# Designing a minibinder against a Bacteroidales hemagglutinin

The binder covers a mostly helical surface of a Bacteroidales hemagglutinin, where nonpolar side chains lie among polar and charged ones. It is a 71-residue minibinder with two helices joined by a loop.

Target sequence, possibly one domain of the protein: MATAAAADTARDQAWRGVNNYLTAMLAHPDEEKRTLARMFKDEFDKYGDPTNLSQTEESGVLHNLLQDTRSYASHLTEPIYLDAWLNDLNAKEEAFLEAVAARNRSEASRAARIGQVKETRTAAETAYRTLVDTVNALALLNGDADYADFIDHVNAMIDRQKQVIKTRATNHAKKKEDEKPGELS

Starting binder: NMTDKQKLLKAFIDFLRFVEEFLEELGEDPDDDDEEINDDEKFFRELAEAVREFREKLEKKLEEELDDDDD

Computed backbone of the complex, before any changes:
């Protein structure tokens, strides 16, 4: 799957290809080809060069440009054969929009899960402490090894998770030092 | 007809089911790109499994006591 940056580059190249083709056809020795090239080049010139615009602005321009060329659909094939060029440009724009949508879904999903996990960790810690306290009381009343076994299992899991969190905090501190150029920098 | 202890045990089993479902939601769909989120979600899934195993043992014991309801 292409990244949004790679798809942006690809649509820029497609636009430049069509624009260069039309520019060259303005000098073609066949009068009919020159006339059609002028017609489509005027549509392109109406919007200017979109490849230096922001990604969102470029998409708007390309959409309008591609829509305007459809009003000349009877002229897209013979004799100028612009159809392949415009179909490619449209495909590259669609690929860009999909790459952006995929990136946005991934970023939103991760941010929501990070926030959810942090918020609910405190609630989960309170809940399982209450659970362990309740099980301890029931174990005293019932004298049942299954309650004690469950408590031992959960405490071992909690102890392992506490060590994971401690190691994580140490690693984050080291990464912050590396990212902030200490000495020196 | 259940004794007061059996009523308390049934209420506790229902609470364990709630805890299990809550932990399973927290452990859904790990983010392959974030190692810390994946570790936390794995912890929640493992804890949910431990709670489920314990709940199932208690449910079996309660069912066995209720089959002897002449007491």
């Amino acid at each position: 799957m292409a990244t949004a940056a790679a798809a942006d580059t690809a649509r820029d190249q497609a636009w430049r290809g069509v624009n260069n083709y039309l520019t060259a056809m303005l000098a073609h020795p066949d009068e009919e080809k020159r006339t059609l090239a002028r017609m489509f080049k005027d549509e392109f010139d109406k919007y200017g060069d979109p490849t230096n615009l922001s990604q969102t602005e470029e998409s708007g321009v390309l959409h309008n440009l591609l829509q305007d060329t459809r009003s000349y659909a009877s002229h897209l094939t013979e004799p100028i054969y612009l159809d392949a060029w415009l179909n490619d440009l449209n495909a590259k724009e669609e690929a860009f929009l999909e790459a952006v949508a995929a990136r946005n879904r991934s970023e939103a999903s991760r941010a929501a899960r990070i926030g959810q996990v942090k918020e609910t960790r405190t609630a989960a810690e309170t809940a399982y402490r209450t659970l362990v306290d309740t099980v301890n009381a029931l174990a005293l009343l019932n004298g049942d090894a299954d309650y004690a076994d469950f408590i031992d299992h959960v405490n071992a899991m909690i102890d392992r998770q506490k060590q994971v969190i401690k190691t994580r905090a140490t690693n984050h501190a080291k990464k912050k030092e590396d990212e902030k150029p200490g000495e020196l920098s | 007809n259940m004794t007061d202890k059996q009523k308390l045990l049934k209420a506790f089993i229902d609470f364990l089911r709630f805890v299990e479902e809550f932990l399973e939601e927290l452990g859904e769909d790990p983010d392959d790109d974030d190692e810390e989120i994946n570790d936390d979600e794995k912890f929640f899934r493992e804890l949910a499994e431990a709670v489920r195993e314990f709940r199932e043992k208690l449910e079996k014991k309660l069912e066995e006591e209720l089959d002897d309801d002449d007491d």

All structures and binding outcomes here are predictions, with no measured affinity behind them. Each trial changes the parent, the best binder so far. The first parent is the starting design, which the model cannot place confidently on the target.

## 1. E28R and D40V

E28R in the loop and D40V in helix 2 are predicted to be tolerated but bring no gain, so the parent stays. Two negative charges go, yet neither design docks reliably enough to compare contacts.

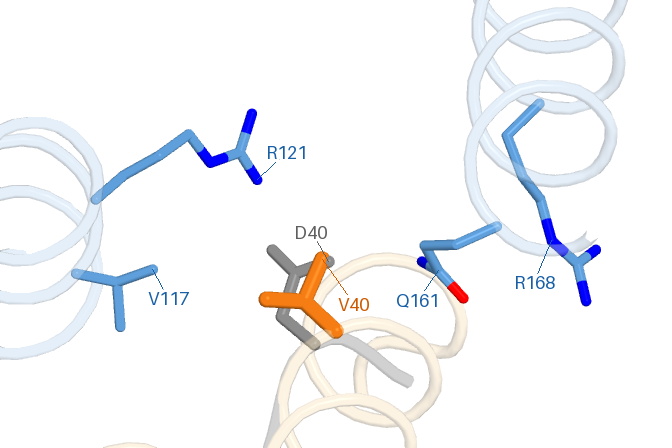
D40V near target V117, R121, Q161 and R168, with old side chains gray, new ones orange and target residues blue in all close-ups. In every panel, a dashed line is a polar contact in that particular model; some don't hold up in repeat predictions, and the text doesn't count them.

## 2. D34V and F43T

With D34V and F43T, binding is less likely, by the model, and both are dropped. The loop loses a charge and helix 2 an aromatic ring. Placement remains uncertain, so contacts offer no explanation.

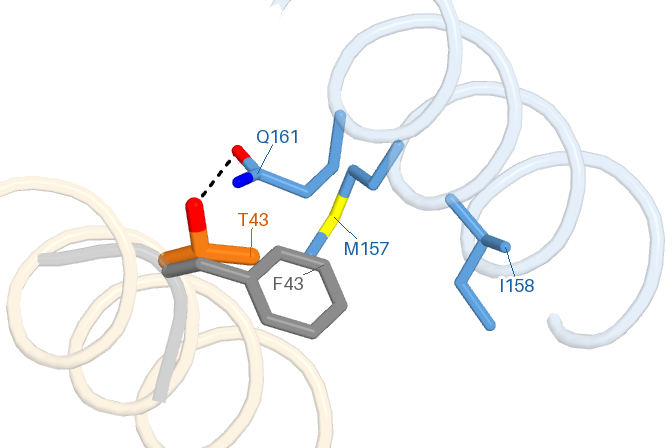
F43T beside target M157, I158 and Q161.

## 3. K7L, F44Y and V51I

K7L, F44Y and V51I improve the modelled interface and make the new parent. A pose emerges in which binder Y44 rests against target T120 and A124, and binder I51 against target L131 and F150. Isoleucine's extra carbon may fill that nonpolar patch better. Binder L7 has no consistent contact, and the three contributions cannot be separated.

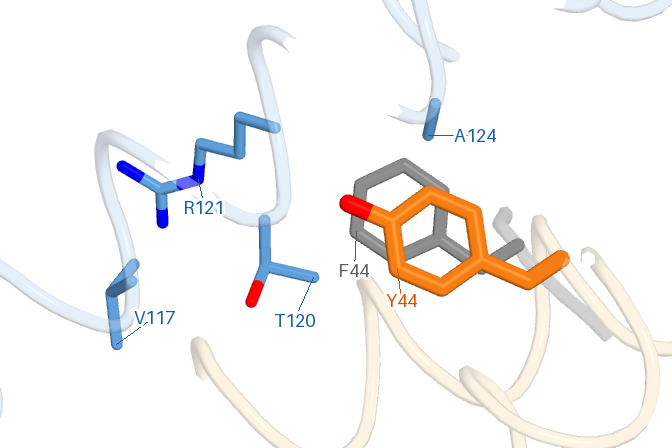
F44Y with target V117, T120, R121 and A124.

## 4. E36S and L47A

E36S and L47A are predicted to be very damaging and are discarded. In the parent, E36 lies against target R168 and hydrogen-bonds to H172, while binder L47 meets target Y128, V154 and M157. Shortening both plausibly removes polar and hydrophobic support at once, and the pose becomes unreliable.

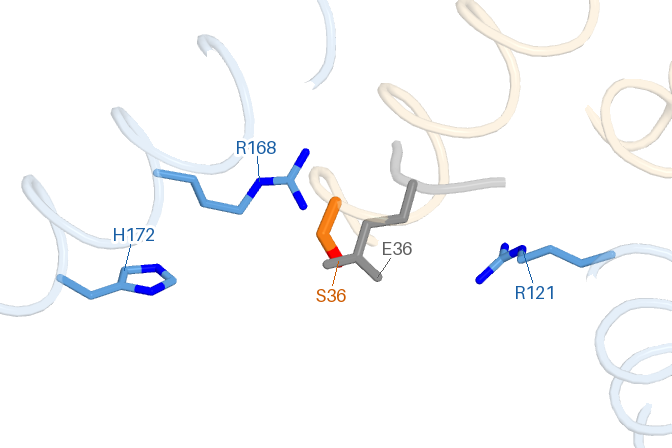
E36S near target R121, R168 and H172.

## 5. D32N and Y44Q

The modelled interface deteriorates with D32N and Y44Q, so the parent stands. Binder D32 has no regular partner, whereas Y44 covers target T120 and A124. Losing that broad ring is the likelier reason the variant no longer docks clearly, though it is not tested alone.

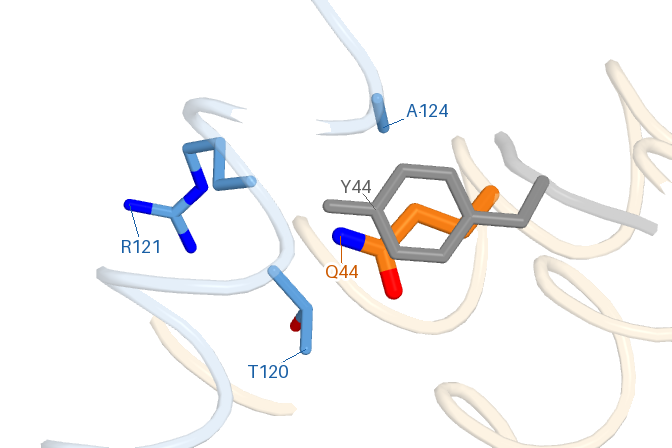
Y44Q beside target T120, R121 and A124.

## 6. E21R and D29P

E21R and D29P are predicted to be helpful, and both are kept. Neither position contacts the target consistently, before or after. Elsewhere, binder D39 gains a salt bridge to target R168, while binder L23 leaves target A124 and binder E36 loses its hydrogen bond to target H172. Proline may stiffen the loop, but the contacts do not establish a cause.

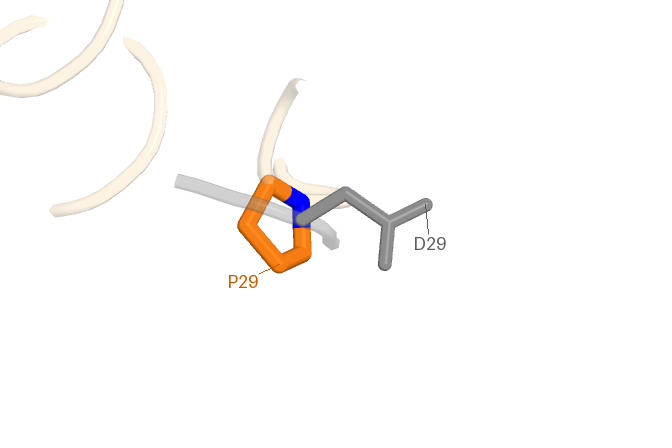
D29P, with no target residue close enough to draw.

## 7. F15Y and F18M

F15Y and F18M make the design more likely to bind, by the model, and it becomes the parent. Binder F15 lies against target T130, L131 and T134. Tyrosine keeps the latter two and adds a hydrogen bond to the L131 backbone, suggesting a use for its hydroxyl. Binder position 18 has no stable contact either way, and binder D39 now meets target V164.

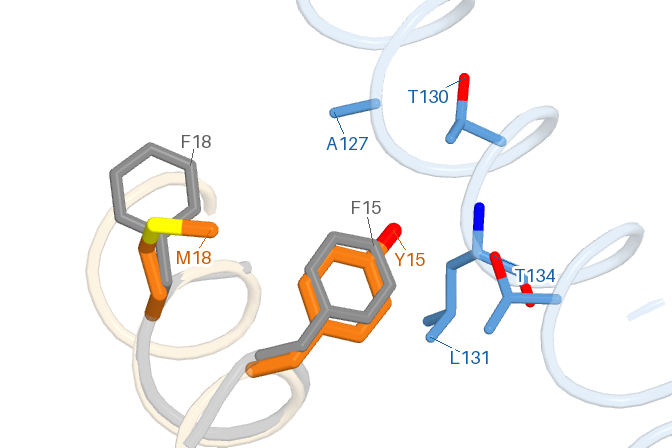
F15Y and F18M with target A127, T130, L131 and T134.

## 8. E36D, F54D and K57M

E36D, F54D and K57M are predicted to be severely harmful and are rejected. Binder E36 reaches target R121 and R168, forming a salt bridge with R121, and binder K57 only grazes target D146. Binder F54 sits among target V135, D146, Y147 and F150, where aspartate would put a charge beside nonpolar groups and another acid. That may explain why no dependable pose survives.

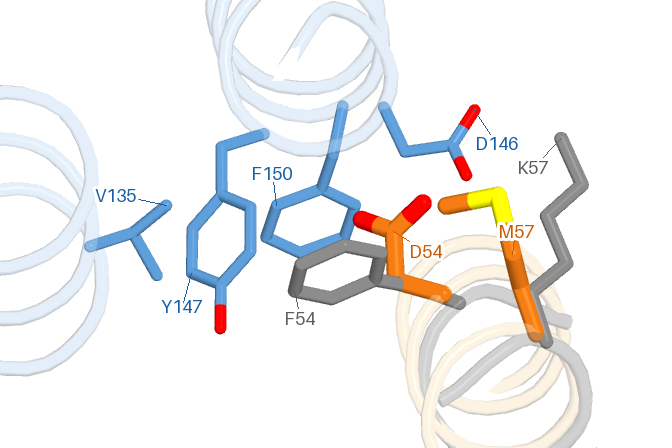
F54D and K57M laid onto the parent's pose, near target V135, D146, Y147 and F150.

## 9. F43G and L47Y

Under F43G and L47Y the modelled interface deteriorates sharply, and the parent is retained. Binder F43 covers target Y128, M157, I158 and Q161, and binder L47 shares Y128 and M157. Glycine removes a ring and tends to destabilize helices, while tyrosine may crowd the leucine's space. Either could account for the loss of a clear placement.

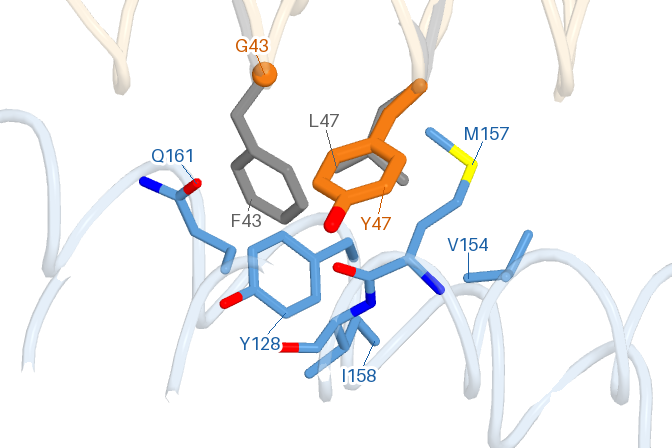
L47Y and F43G laid onto the parent's pose, by target Y128, V154, M157, I158 and Q161.

## 10. I37E, F43W and A50M

I37E, F43W and A50M leave the design far less likely to bind, by the model, and none is kept. Binder I37, which touches target V117, becomes charged. Binder F43 grows within its patch, as does A50, which only brushes target F150, H153 and M157. Crowding or lost hydrophobic contact could be why docking becomes uncertain.

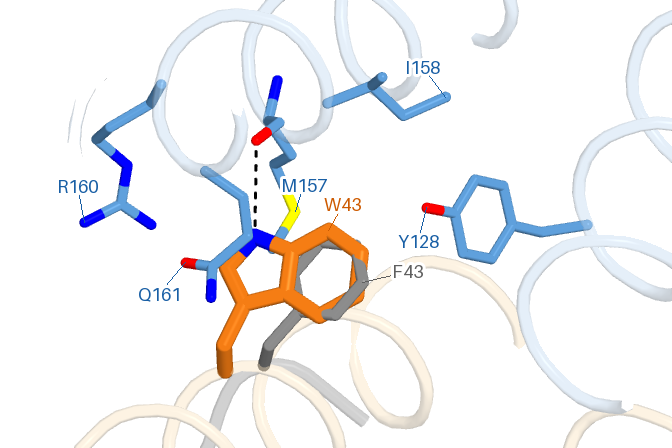
F43W among target Y128, M157, I158, R160 and Q161.

## 11. F12H, D33S and F54L

F12H, D33S and F54L are predicted to be highly damaging, so the parent remains. Binder F12 nestles against target T134, V135 and L138, a largely nonpolar surface that probably suits histidine poorly. Binder F54 also loses its ring, while D33 has no lasting contact to lose. The model cannot settle on a pose.

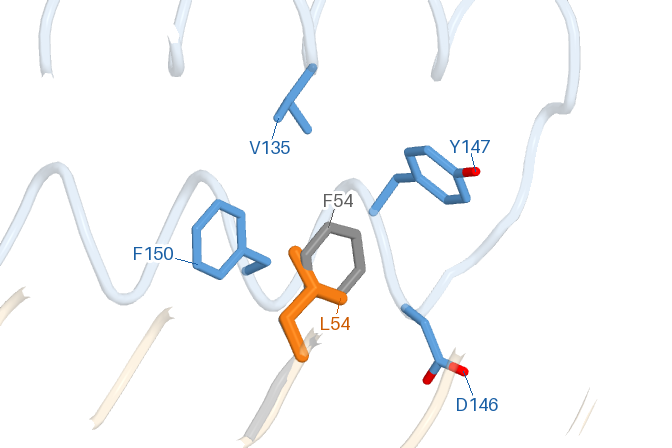
F54L laid onto the parent's pose, with target V135, D146, Y147 and F150.

## 12. E36M and F54L

E36M and F54L are predicted to be harmful and are set aside. Binder M36 loses glutamate's contacts with target R121 and R168, including the salt bridge. Binder L54 keeps target Y147 and F150 but not V135 or D146, and binder K61 loses its salt bridge to target D144. New contacts, such as binder A50 with target F150, apparently do not compensate.

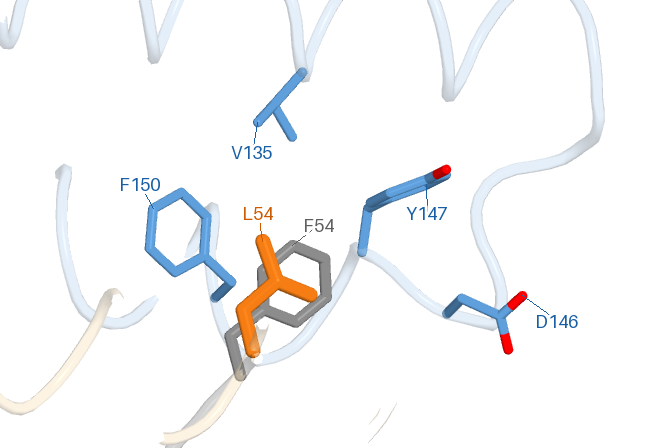
F54L beside target V135, D146, Y147 and F150.

## 13. D33S and F54L

With D33S and F54L the modelled interface deteriorates, and the parent stays. Binder position 33 remains without a partner. Binder L54 again misses target V135 and D146, and the bridge from binder K61 to target D144 goes, suggesting that leucine underfills the site. Trial 11 differs only by F12H, so its steeper predicted decline points to the value of binder F12.

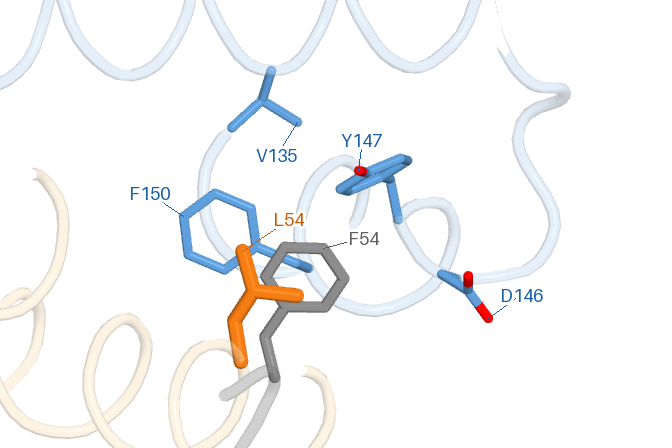
F54L against target V135, D146, Y147 and F150.

## 14. L8E, D40E and F43L

L8E, D40E and F43L lower the modelled likelihood of binding and are not carried forward. The pose shifts, and binder position 8 trades a faint contact with target L138 for one with S71. Binder E40 keeps the salt bridge to target R121 but loses the hydrogen bond to Q161. Binder L43 retains target M157 and Q161 but not Y128 or I158, perhaps for lack of ring area. Binder E36 also loses its bridge to target R121.

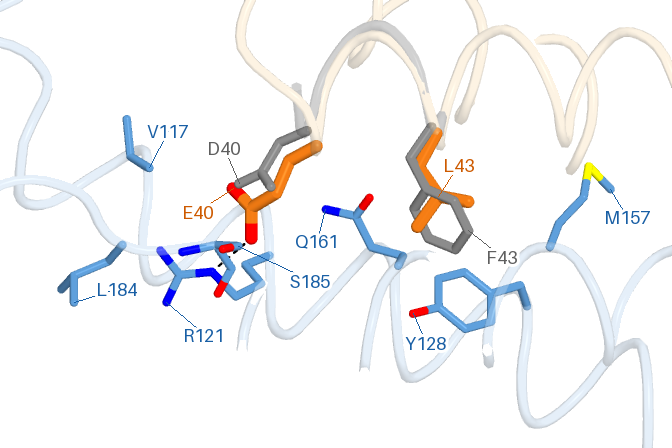
F43L and D40E, with the parent laid onto the new pose, near target R121, Y128, M157 and Q161.

## 15. Y15N and F22Y

Y15N and F22Y are predicted to be damaging, and both are dropped. Binder N15 still touches target L131 but loses T134, and its hydrogen bond moves to the backbone of target A127. Binder Y22 keeps target A123, exchanging A127 for T120 and A124. Binder F12 and L26 lose contacts, while K5 and L8 gain some. A hydrogen bond alone may not replace the ring at position 15.

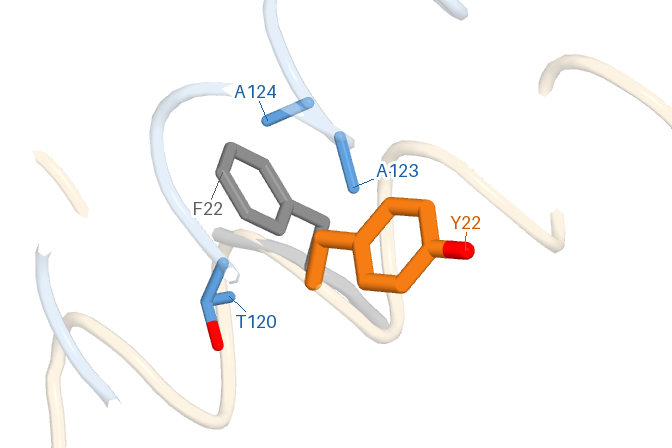
F22Y, with the parent laid onto the new pose, by target T120, A123 and A124.

## 16. E36K and F54I

The modelled interface deteriorates greatly with E36K and F54I, leaving the parent in place. Lysine brings a positive charge to where binder E36 meets target R121 and R168, and isoleucine removes the ring that contacts target V135, Y147 and F150. Repulsion and poorer filling may together explain the absence of a credible pose.

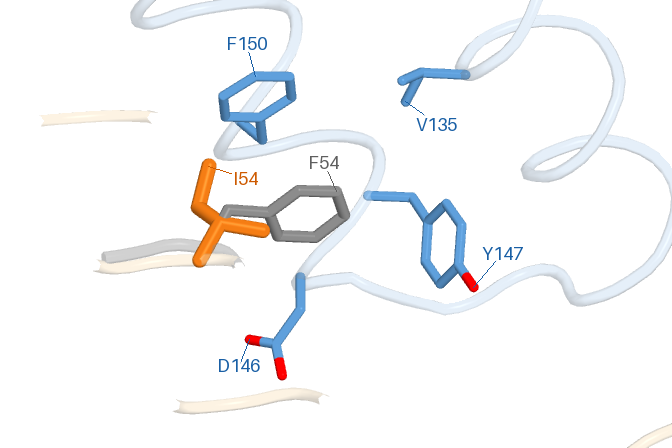
F54I laid onto the parent's pose, among target V135, D146, Y147 and F150.

## 17. E25A and E41R

E25A and E41R are predicted to be advantageous and give the new parent. Neither glutamate has a steady partner. Binder A25 now meets target L97, and its backbone hydrogen-bonds to target N104, while binder R41 skims target N104 and R113. Binder A11 gains target R70, and binder Y15 gains target H63 and a hydrogen bond to N64. The small alanine may let these target helices approach more closely, though it is not tested alone.

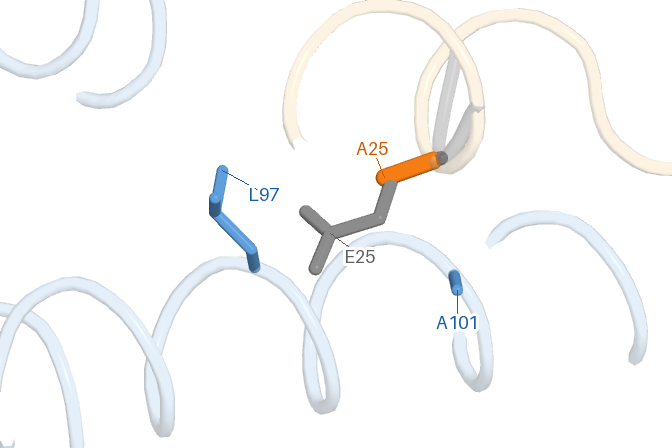
E25A, with the parent laid onto the new pose, near target L97 and A101.

## 18. D40E and F54L

D40E and F54L make binding less likely, by the model, and are rejected. Binder E40 keeps its bridge to target R121 and touches V117, but again loses the Q161 hydrogen bond, perhaps through its extra length. Binder L54 once more misses target V135 and D146. The bridge from binder E36 to target R121 and the bond from binder Y15 to target N64 also disappear.

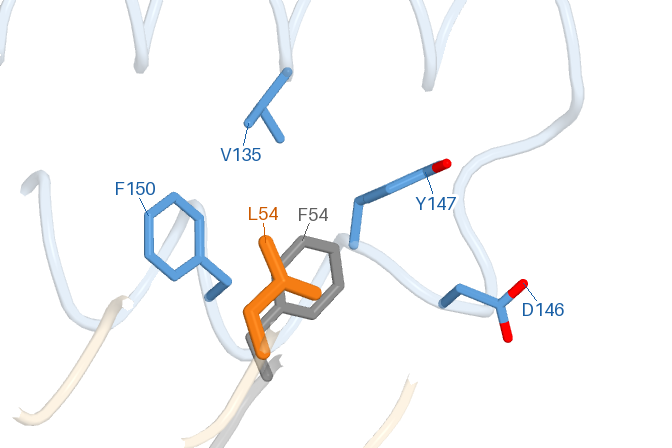
F54L alongside target V135, D146, Y147 and F150.

## The best design

The design from trial 17 is the best overall, with a confident pose and far better predicted binding than the start. It carries K7L, F15Y, F18M, E21R, E25A, D29P, E41R, F44Y and V51I.

Final binder: NMTDKQLLLKAFIDYLRMVERFLEALGEPPDDDDEEINDDRKFYRELAEAIREFREKLEKKLEEELDDDDD

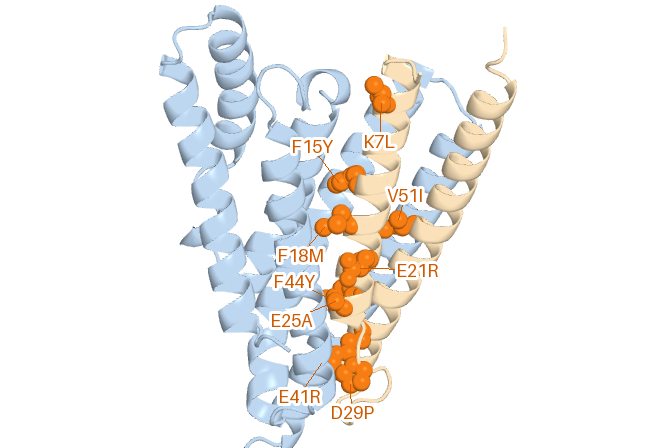
The final complex, with the target pale blue, the binder pale orange and side chains that differ from the start as orange spheres.

## What the predictions favor

Most changes come in groups, so these preferences are inferences. On binder helix 2, the predictions favor a hydrophobic stripe: F43 and L47 against target Y128 and M157, Y44 over target T120 and A124, I51 against target L131 and F150, and F54 among target V135, Y147 and F150.

On helix 1, they favor F12 against target T134, V135 and L138, Y15 for both its ring and its hydrogen bonds, and a small A25 beside target L97. In the final model, binder M18 and F22 also meet target H63.

Complementary charges border these patches. Binder E36 and D40 pair with target R121, binder E35 and D39 with target R168, and binder D32 and D34 with target R113 and R110, respectively. Binder K61 pairs with target D144 and D146, and binder R21 with target E94.

The predictions argue against histidine at binder position 12, resizing F43 or L47, shortening E36 or removing its negative charge, and lengthening D40. Above all, they favor keeping the ring of F54, since every variant with leucine, isoleucine or aspartate there is predicted to bind less well.